The surface this antibody covers is made of strands, loops and a short stretch of helix, and it mixes nonpolar patches with exposed charges, many of them arginines. It belongs to a Haloferacaceae protein annotated as a Tat (twin-arginine translocation) pathway signal sequence, possibly represented here by a single domain.

Target sequence: MNRRRFLAALPLGFATGCLGASPFAPNPHPKRVFVAQVDPLPEEFEFRIDAEVRTETVTDDHPATLVLTATNGGDARPVSVATGKCSPFNRSRGRSDGGGLWLYRAGAEPGERPRNRWTRGGDGVRTHPAYGCAMREWAAGETRTYEYGVWDDERTDGYYEPGWYRWRLPVRVGTGEDEREAAWFLKLRVVDAE

Starting antibody variable domains: VH: EVQLVESGGGLVQPGGSLRLSCAASGFNFIFYDTHWVRQAPGKGLEWVASISGFNLDTSYADSVKGRFTISADTSKNTAYLQMNSLRAEDTAVYYCARKHLFKPIKNKNKNYYYWGQGTLVTVSS VL: DIQMTQSPSSLSASVGDRVTITCRASQSIDNELAWYQQKPGKAPKLLIYSASILGSGVPSRFSGSRSGTDFTLTISSLQPEDFATYYCQQDYDLRWTFGQGTKVEIK

Here is the predicted structure of the unmutated complex.
């Protein structure tokens, strides 16, 4: 998109009707984001994380949104999901594997949005993530829901480049010599929207 | 049992490069953040860089940003520190440290932190 | 970055003495503070994490405490093997920072 000016050759007289929008709009082709794959935790963990993209489209008004629903299918026990303030993918750890996208919790303030893009404008290396909370007691059958904005990664060229993006989420269940650890995996796909 | 072994230190002239390795055994890389920490002769401990095992995201001290690159080969359970444009003030013992994402809970078989023995880097004309 | 101000820079003590080392953070770090012991030519050894929790295999004469942004390492009865340099470290942030160290020497 940025390799050529959208309206650089048009005279002002041709702006009628079909050119009411700004010639420098950042997203002439909106993006769509959806779940391509989930690799669940091993069955013996009795802990499930479901993923749903609630808002598939990326527009000037909102990013795509991802909802994770975690369920303890086992007995009451400690369960640790990786990172931060006892939630998956805190802002310091929400970057996709190898880059390209970020997951930011709903209500987080990841930084400035330059040029009406869902790209963090501030310096990502200056974030001060909260470490230290990794464990929480989960009741039998307890379910928790986590909502994220799916943002473009300021450290990669382009804007929601079409492709596949993967996250790993380390999880620990139990304590002492009975504790077990495994990774949950999520793959999202980005395509150009029509 | 987790063990960390640093290698790749040595004598190098200013402006030169070295690559340090931190090889680990007995653990799953994705459950650890890996850090490089250095100690200049007679000085205290200074954090240099980190890489997260589960998404390979990186962070750098301002003193090394743009000159050093941390990376990992998860299949070999090894982290690397590529050090370019070395300066005399980079002379130090470089330690590899790993911190588990999860604090131990009544588990005497796991430590929250693991440290290697260090590797010496000397930058001298 | 979060600054860790450690004091004293050195102290002299006898076997059996109670030793107290302090560390102040430049901002709130909750309880995300570790204490290390380091002997010459050796890597740092974890003593305390989360301000007050003993590391694996650490003798009970070591203890840690917190009051706001002030943190204290206490050795209740100094032993010959405790003569070393001690560091505090915040791990609240991915960008770790250390205190400058406290050398504990034989009086």
């Amino acid at each position: 998109m940025n390799r050529r000016r959208f309206l650089a050759a048009l005279p002002l007289g041709f702006a009628t009707g079909c050119l009411g929008a700004s010639p420098f709009a950042p997203n002439p082709h909106p993006k769509r984001v959806f779940v391509a794959q989930v690799d669940p935790l091993p069955e013996e963990f009795e802990f499930r994380i479901d993923a749903e993209v609630r808002t598939e489209t990326v527009t000037d008004d909102h990013p795509a949104t991802l909802v994770l629903t975690a369920t303890n299918g086992g007995d009451a026990r400690p369960v640790s999901v990786a990172t931060g303030k006892c939630s998956p993918f805190n802002r310091s750890r929400g970057r996709s594997d190898g880059g390209g996208l970020w997951l930011y919790r709903a209500g987080a303030e990841p930084g400035e949005r330059p040029r009406n893009r869902w790209t963090r404008g501030g310096d990502g290396v200056r974030t001060h993530p909260a470490y230290g909370c990794a464990m929480r007691e989960w009741a039998a059958g307890e379910t928790r829901t986590y909502e994220y904005g799916v943002w473009d990664d300021e450290r990669t060229d382009g804007y929601y480049e079409p492709g596949w993006y993967r996250w790993r989420l380390p999880v620990r269940v139990g304590t002492g010599e009975d504790e077990r650890e495994a990774a949950w995996f999520l793959k999202l796909r980005v395509v150009d929207a029509e | 049992e987790v063990q960390l072994v640093e290698s790749g230190g040595g004598l190098v002239q200013p402006g030169g490069s070295l690559r340090l390795s931190c090889a680990a055994s007995g653990f799953n890389f994705i459950f650890y953040d890996t850090h490089w920490v250095r100690q200049a002769p007679g000085k205290g401990l200074e954090w240099v860089a980190s890489i997260s095992g589960f998404n390979l995201d990186t962070s750098y001290a301002d003193s090394v940003k743009g000159r050093f690159t941390i990376s990992a080969d998860t299949s070999k359970n090894t982290a690397y520190l590529q050090m370019n444009s070395l300066r005399a003030e980079d002379t130090a013992v470089y330690y590899c440290a790993r911190k588990h994402l999860f604090k131990p809970i009544k588990n005497k078989n796991k430590n929250y932190y693991y440290w290697g023995q260090g590797t010496l880097v000397t930058v001298s004309s | 970055d979060i600054q860790m101000t450690q004091s004293p820079s050195s102290l002299s003590a006898s076997v059996g003495d109670r030793v107290t080392i302090t560390c102040r953070a430049s901002q709130s770090i909750d309880n995300e503070l570790a204490w290390y012991q380091q002997k010459p030519g050796k890597a740092p050894k974890l003593l305390i994490y989360s301000a007050s929790i003993l590391g694996s295999g650490v003798p009970s004469r070591f203890s840690g405490s917190r009051s706001g942004t002030d943190f204290t390492l206490t050795i209740s009865s100094l032993q010959p093997e405790d003569f070393a340099t001690y560091y505090c470290q915040q791990d609240y942030d991915l960008r770790w920072t250390f205190g400058q160290g406290t050398k504990v020497e034989i009086k």

All structures and outcomes described here come from computational prediction and assessment of the interface, not from measurement. Numbering is sequential along each chain and follows no antibody convention. Antibody residues are marked heavy-chain or light-chain, and all others are the target's.

In the starting design, heavy-chain F31, F54, L101 and F102 gather around target P170. Heavy-chain D33 forms a salt bridge with target R93, and heavy-chain D57 pairs with target R95 and R155. This is the first running best, against which new designs are compared until one replaces it.

## Design 1: heavy-chain K106T

Heavy-chain K106T, in CDR-H3, leaves predicted binding essentially unchanged. The lysine only grazes target G176, and threonine makes no lasting contact. Heavy-chain I105 and N107 lose their hydrogen bonds to the G176 backbone at no evident net cost. The change is not kept.

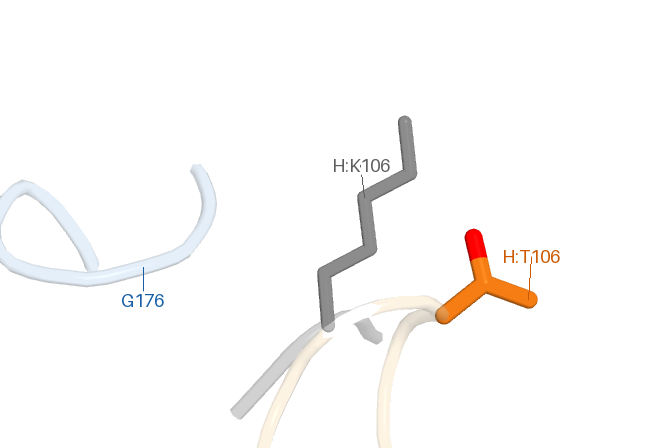
Heavy-chain K106T near target G176, with the old side chain gray, the new one orange and target residues blue. These views use one predicted model apiece and draw its polar contacts as dashes; a bond that most other predictions lack is treated as absent in the text.

## Design 2: heavy-chain F102V and K103G, light-chain R95I

Together, heavy-chain F102V and K103G and light-chain R95I are predicted to bind far worse. The CDR-H3 phenylalanine lies across target S80, V81, A82, P170, V171 and R172, whereas valine reaches only S80. Glycine loses the lysine's backbone hydrogen bond to R172, and the antibody shifts. Light-chain position 95 makes no consistent contact either way. Lost packing and a looser loop are plausible causes, but the changes cannot be separated.

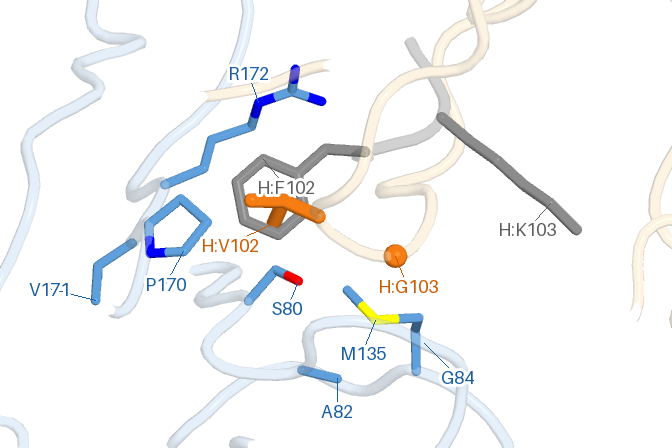
Heavy-chain F102V and K103G among target S80, A82, M135, P170 and R172.

## Design 3: heavy-chain F102M

With heavy-chain F102M, predicted affinity stays about level. Methionine preserves the contacts with target S80, P170, V171 and R172 while giving up V81 and A82. A long, flexible nonpolar side chain apparently covers enough of this patch to stand in for a ring. The starting design remains the running best.

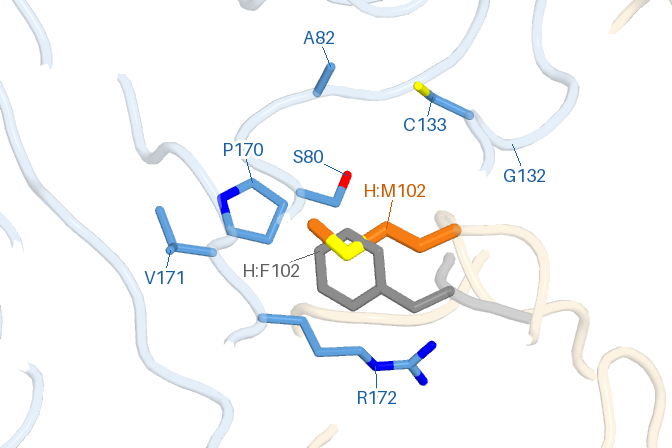
Heavy-chain F102M beside target S80, A82, P170, V171 and R172.

## Design 4: heavy-chain N109G

Heavy-chain N109G makes no appreciable difference to predicted binding. Neither residue at this CDR-H3 position engages the target consistently. The loop's hydrogen bonds to target G176 disappear again, while heavy-chain I105 gains contact with P78, suggesting that the loop has comparable ways to settle. The change is set aside.

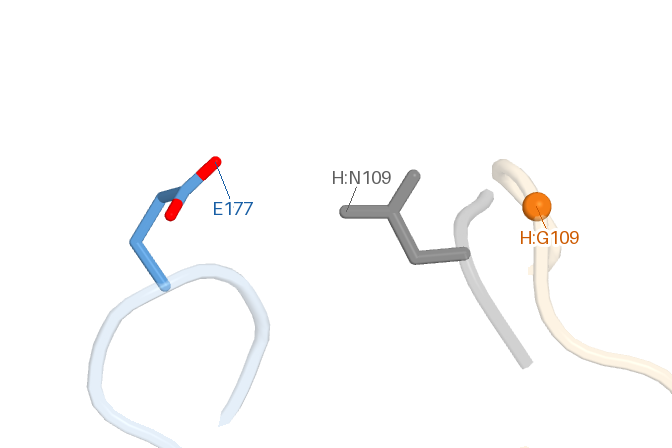
Heavy-chain N109G with target E177.

## Design 5: heavy-chain L101Y and I105T, light-chain D93Y

The combination of heavy-chain L101Y and I105T with light-chain D93Y is predicted to bind about as well as the running best. Heavy-chain Y101 extends from target P170 to T83 and R93, and light-chain Y93 turns a glancing approach into contact with S92, R93, H128 and A130. Heavy-chain T105 gains a hydrogen bond to E179 but loses the isoleucine's contacts with R172 and G176, and heavy-chain K110 loses its salt bridge to E181. Gains and losses may cancel, and none of the changes is kept.

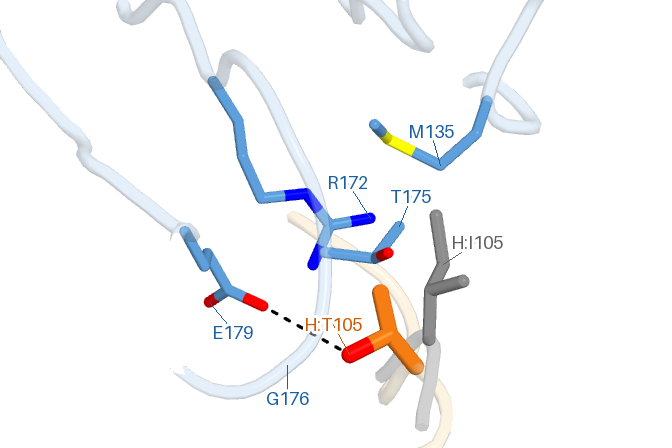
Heavy-chain I105T among target M135, R172, T175, G176 and E179.

## Design 6: heavy-chain L56T, D57S and F102Y

Predicted binding is sharply reduced by heavy-chain L56T, D57S and F102Y together. The complex cannot be modelled reliably, so the new contacts are unknown. Serine cannot reproduce the aspartate's salt bridges to target R95 and R155, which may matter more than replacing a leucine that only skims R168. No single change can be blamed, however.

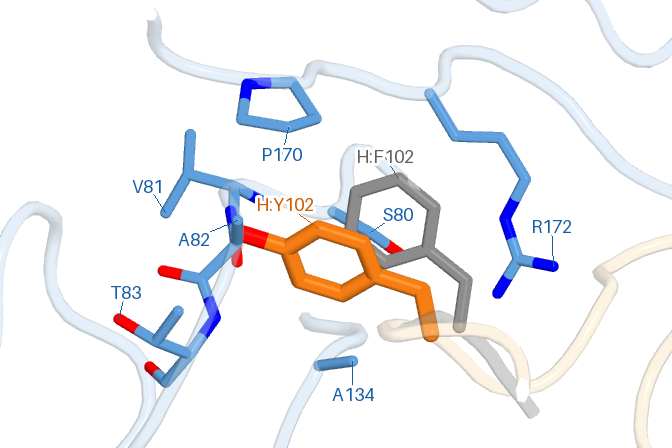
Heavy-chain F102Y, laid onto the earlier design's pose, near target S80, A82, T83, P170 and R172.

## Design 7: heavy-chain G53M

Predicted affinity decreases with heavy-chain G53M. Both residues make only marginal contact with target R168, and farther away heavy-chain F102 loses A82. These contacts explain little. Glycine may allow CDR-H2 a backbone shape that methionine disfavors.

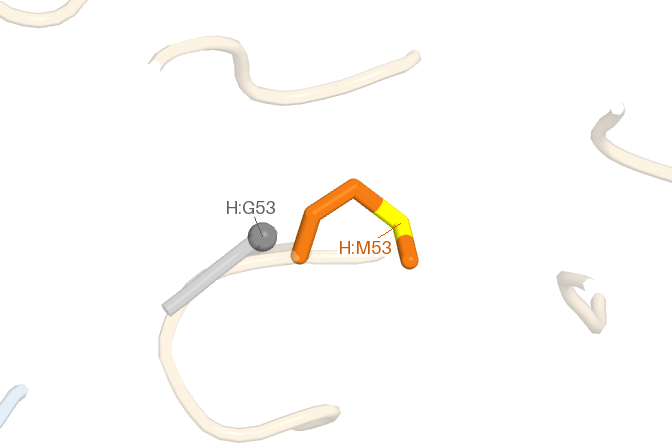
Heavy-chain G53M, with no target residue close enough to be drawn.

## Design 8: heavy-chain F54S

Heavy-chain F54S is predicted to boost binding. The CDR-H2 phenylalanine rests against target T83, R93, R168 and P170. Serine retains just the P170 contact and the backbone hydrogen bond to R168, so the contacts offer no direct explanation. A small polar residue may simply fit more easily between the two arginines than a bulky ring. This design becomes the running best.

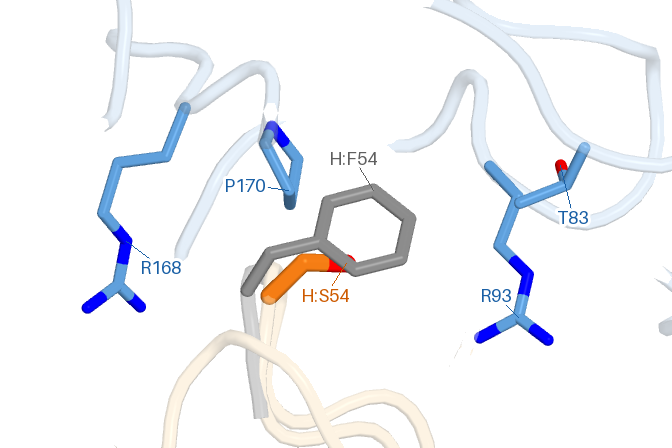
Heavy-chain F54S beside target T83, R93, R168 and P170.

## Design 9: heavy-chain N55D

Adding heavy-chain N55D gives a design that is predicted to bind worse. Asparagine hydrogen-bonds to the backbone of target R95, while aspartate only brushes S92, R93, R95 and D97. Despite the nearby arginines, the site seems to prefer a neutral amide, which can donate a hydrogen bond and avoids repelling D97.

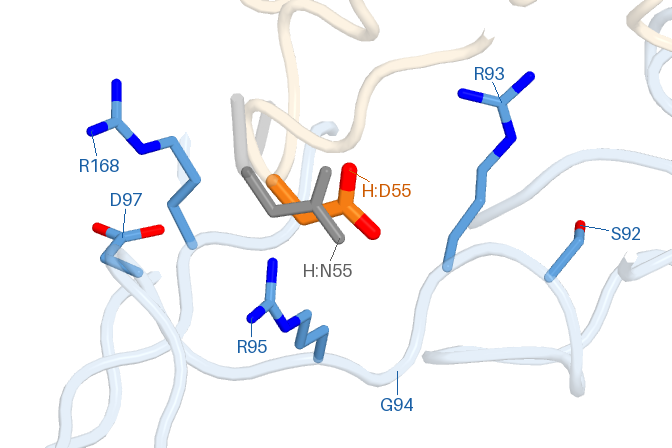
Heavy-chain N55D near target S92, R93, R95 and D97.

## Design 10: heavy-chain L56E

Predicted binding is effectively unchanged by heavy-chain L56E. Leucine lightly touches target D97 and R168, and glutamate forms a salt bridge with R168. The new pair may only repay the cost of drawing two charges away from water. The change is not carried forward.

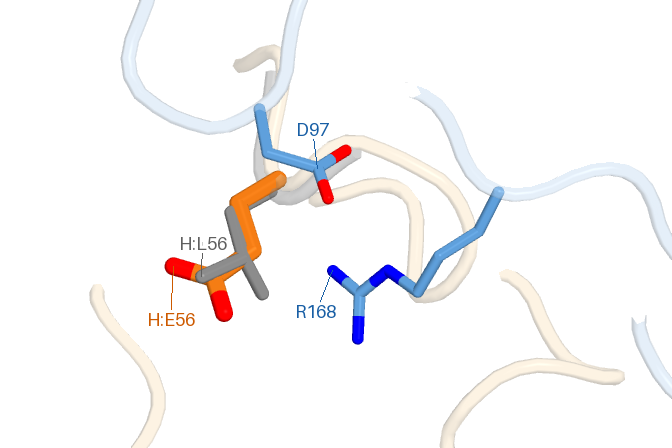
Heavy-chain L56E with target D97 and R168.

## Design 11: heavy-chain D33E

Heavy-chain D33E, in CDR-H1, is predicted to diminish binding. The salt bridge to target R93 is lost, leaving only a faint contact with A130. Since the charge is the same, the extra methylene probably puts the carboxylate out of position.

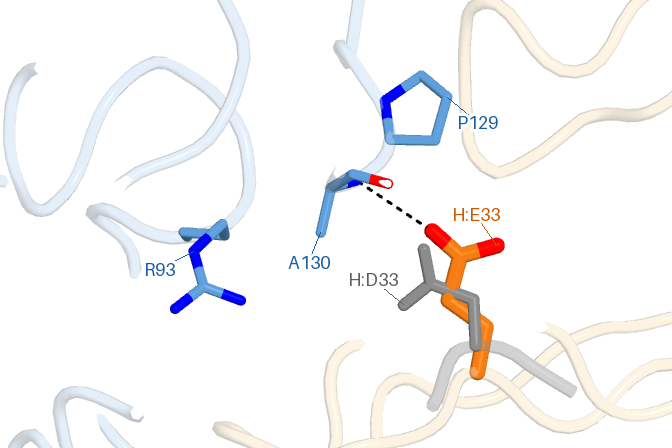
Heavy-chain D33E near target R93, P129 and A130.

## Design 12: heavy-chain D33Y

With heavy-chain D33Y, predicted affinity decreases steeply. Tyrosine hydrogen-bonds to the backbone of target A130, and other residues gain contacts with Y131. However, R93 loses both its salt bridge and its hydrogen bond from heavy-chain S52. Both replacements at this position suggest that R93 needs a short, accurately placed acid.

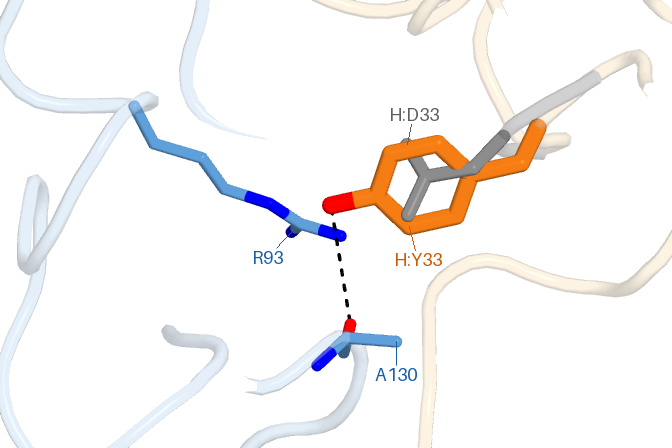
Heavy-chain D33Y beside target R93 and A130.

## Design 13: heavy-chain K106T

Heavy-chain K106T, now made alongside F54S, improves predicted binding. As before, threonine stays clear of the target and the loop's hydrogen bonds to G176 are lost. This time heavy-chain I105 picks up target P78, and light-chain Y92 meets H128 and P129. The benefit appears indirect and dependent on context, since the same change was neutral in the starting design. This is the new running best.

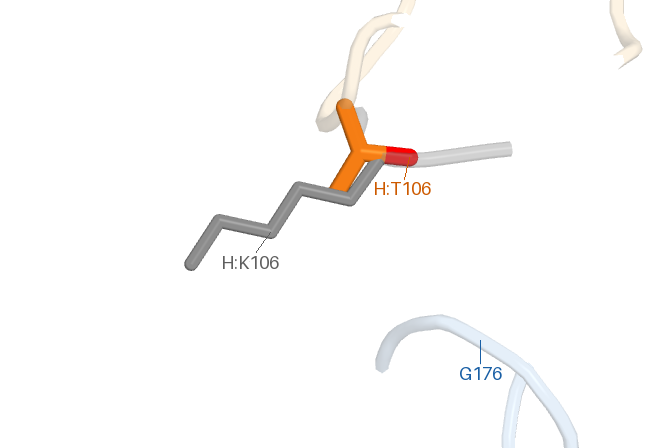
Heavy-chain K106T near target G176.

## Design 14: heavy-chain D57Y, F102Y and Y113F

Predicted affinity increases when heavy-chain D57Y, F102Y and Y113F are made together. Heavy-chain Y57 trades salt bridges for broad contact with target S92, R95, W102, H128 and R155, hydrogen-bonding to the last two. An aromatic ring can lie against arginine while its hydroxyl finds polar partners. Heavy-chain Y102 adds A82, T83 and a hydrogen bond to the P170 backbone, while heavy-chain position 113 stays outside the interface.

The tyrosines are the likely contributors, though neither is tested alone. The result also shows that heavy-chain F102Y, part of design 6, can be accommodated. All three changes enter the running best.

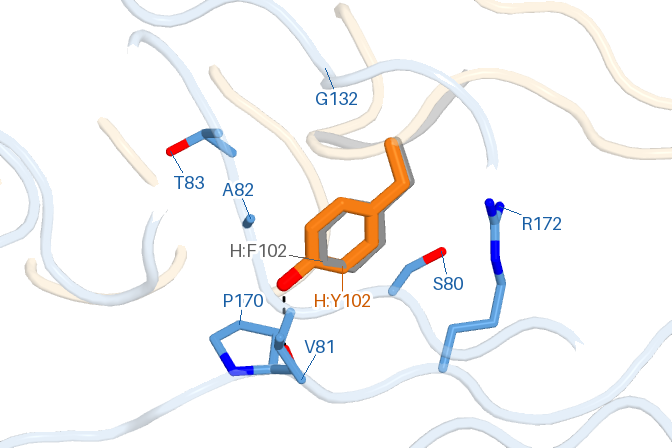
Heavy-chain F102Y among target S80, V81, A82, T83, P170 and R172.

## Design 15: heavy-chain L101H

Heavy-chain L101H is predicted to bind much worse. Histidine keeps the leucine's contact with target P170, reaches T83 and hydrogen-bonds to R93. Meanwhile, heavy-chain I30 loses P170 and heavy-chain K103 loses its hydrogen bond to G132. Size alone is an unlikely cause, as tyrosine was tolerated here in design 5, albeit with other changes. The more polar imidazole may be costly to bury between a proline and an arginine.

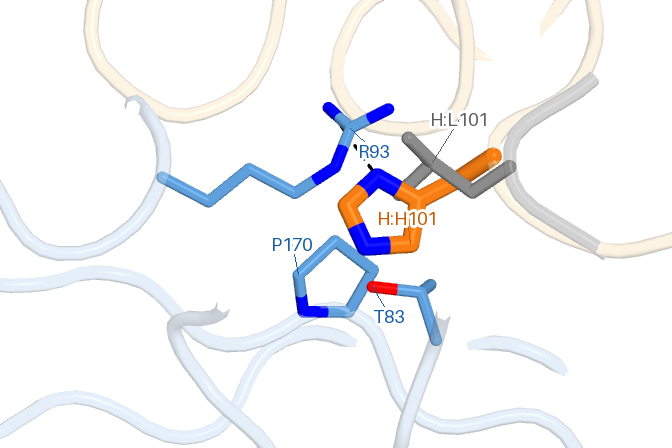
Heavy-chain L101H beside target T83, R93 and P170.

## Design 16: heavy-chain Y57D and Y102F, light-chain R95P

Predicted binding is reduced when heavy-chain Y57D and Y102F are combined with light-chain R95P. Aspartate restores the salt bridges to target R95 and R155 but gives up W102 and H128. Phenylalanine loses A82, T83 and the hydrogen bond to P170, and proline loses the light-chain arginine's contact with V125. This fits a preference for the tyrosines, although proline could itself disturb CDR-L3. The running best stands.

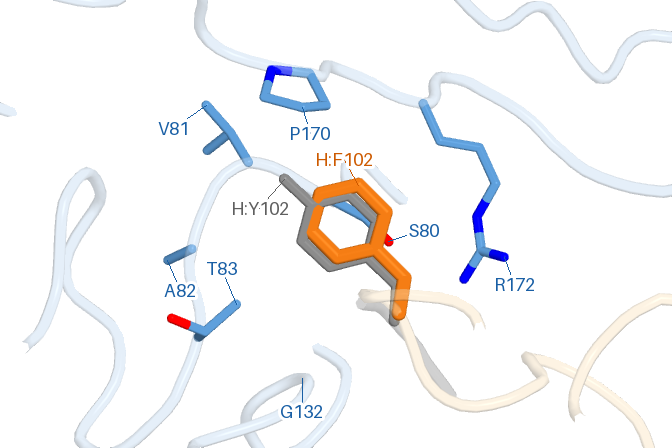
Heavy-chain Y102F among target S80, V81, A82, T83, P170 and R172.

## What the target asks of a binder

Design 14 is the best overall and is predicted to bind far better than the start, with a confidently modelled interface. It carries heavy-chain F54S, D57Y, F102Y, K106T and Y113F.

Final sequences: VH: EVQLVESGGGLVQPGGSLRLSCAASGFNFIFYDTHWVRQAPGKGLEWVASISGSNLYTSYADSVKGRFTISADTSKNTAYLQMNSLRAEDTAVYYCARKHLYKPITNKNKNYFYWGQGTLVTVSS VL: DIQMTQSPSSLSASVGDRVTITCRASQSIDNELAWYQQKPGKAPKLLIYSASILGSGVPSRFSGSRSGTDFTLTISSLQPEDFATYYCQQDYDLRWTFGQGTKVEIK

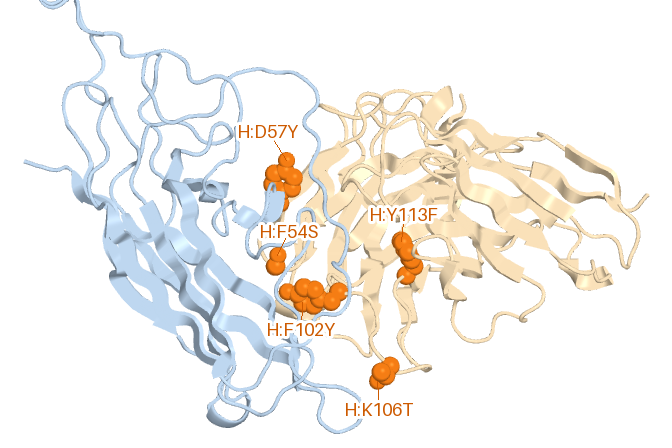
The whole final complex, with the target pale blue, the antibody pale orange and side chains that differ from the start as orange spheres.

The predictions favor covering target P170 and the neighboring S80–T83 stretch with large, mostly nonpolar side chains: leucine at heavy-chain 101 and tyrosine at heavy-chain 102, where phenylalanine and methionine also serve. Heavy-chain F31 and I105 extend this cover, and the light chain lies along target residues V125 to Y131.

The target's arginines call for different partners. R93 favors aspartate at heavy-chain 33, while R95 and R155 appear to suit tyrosine at heavy-chain 57. Nearby, CDR-H2 does best with glycine at 53, serine at 54 and asparagine at 55. Threonine at heavy-chain 106 helps once that serine is present.

The predictions argue against lengthening or replacing the acid at heavy-chain 33, adding bulk at 53, an acid at 55, histidine at 101, and probably shrinking 102 and 103 together. On this surface, an added salt bridge or hydrogen bond does not by itself improve predicted binding, particularly when established contacts are lost to make it.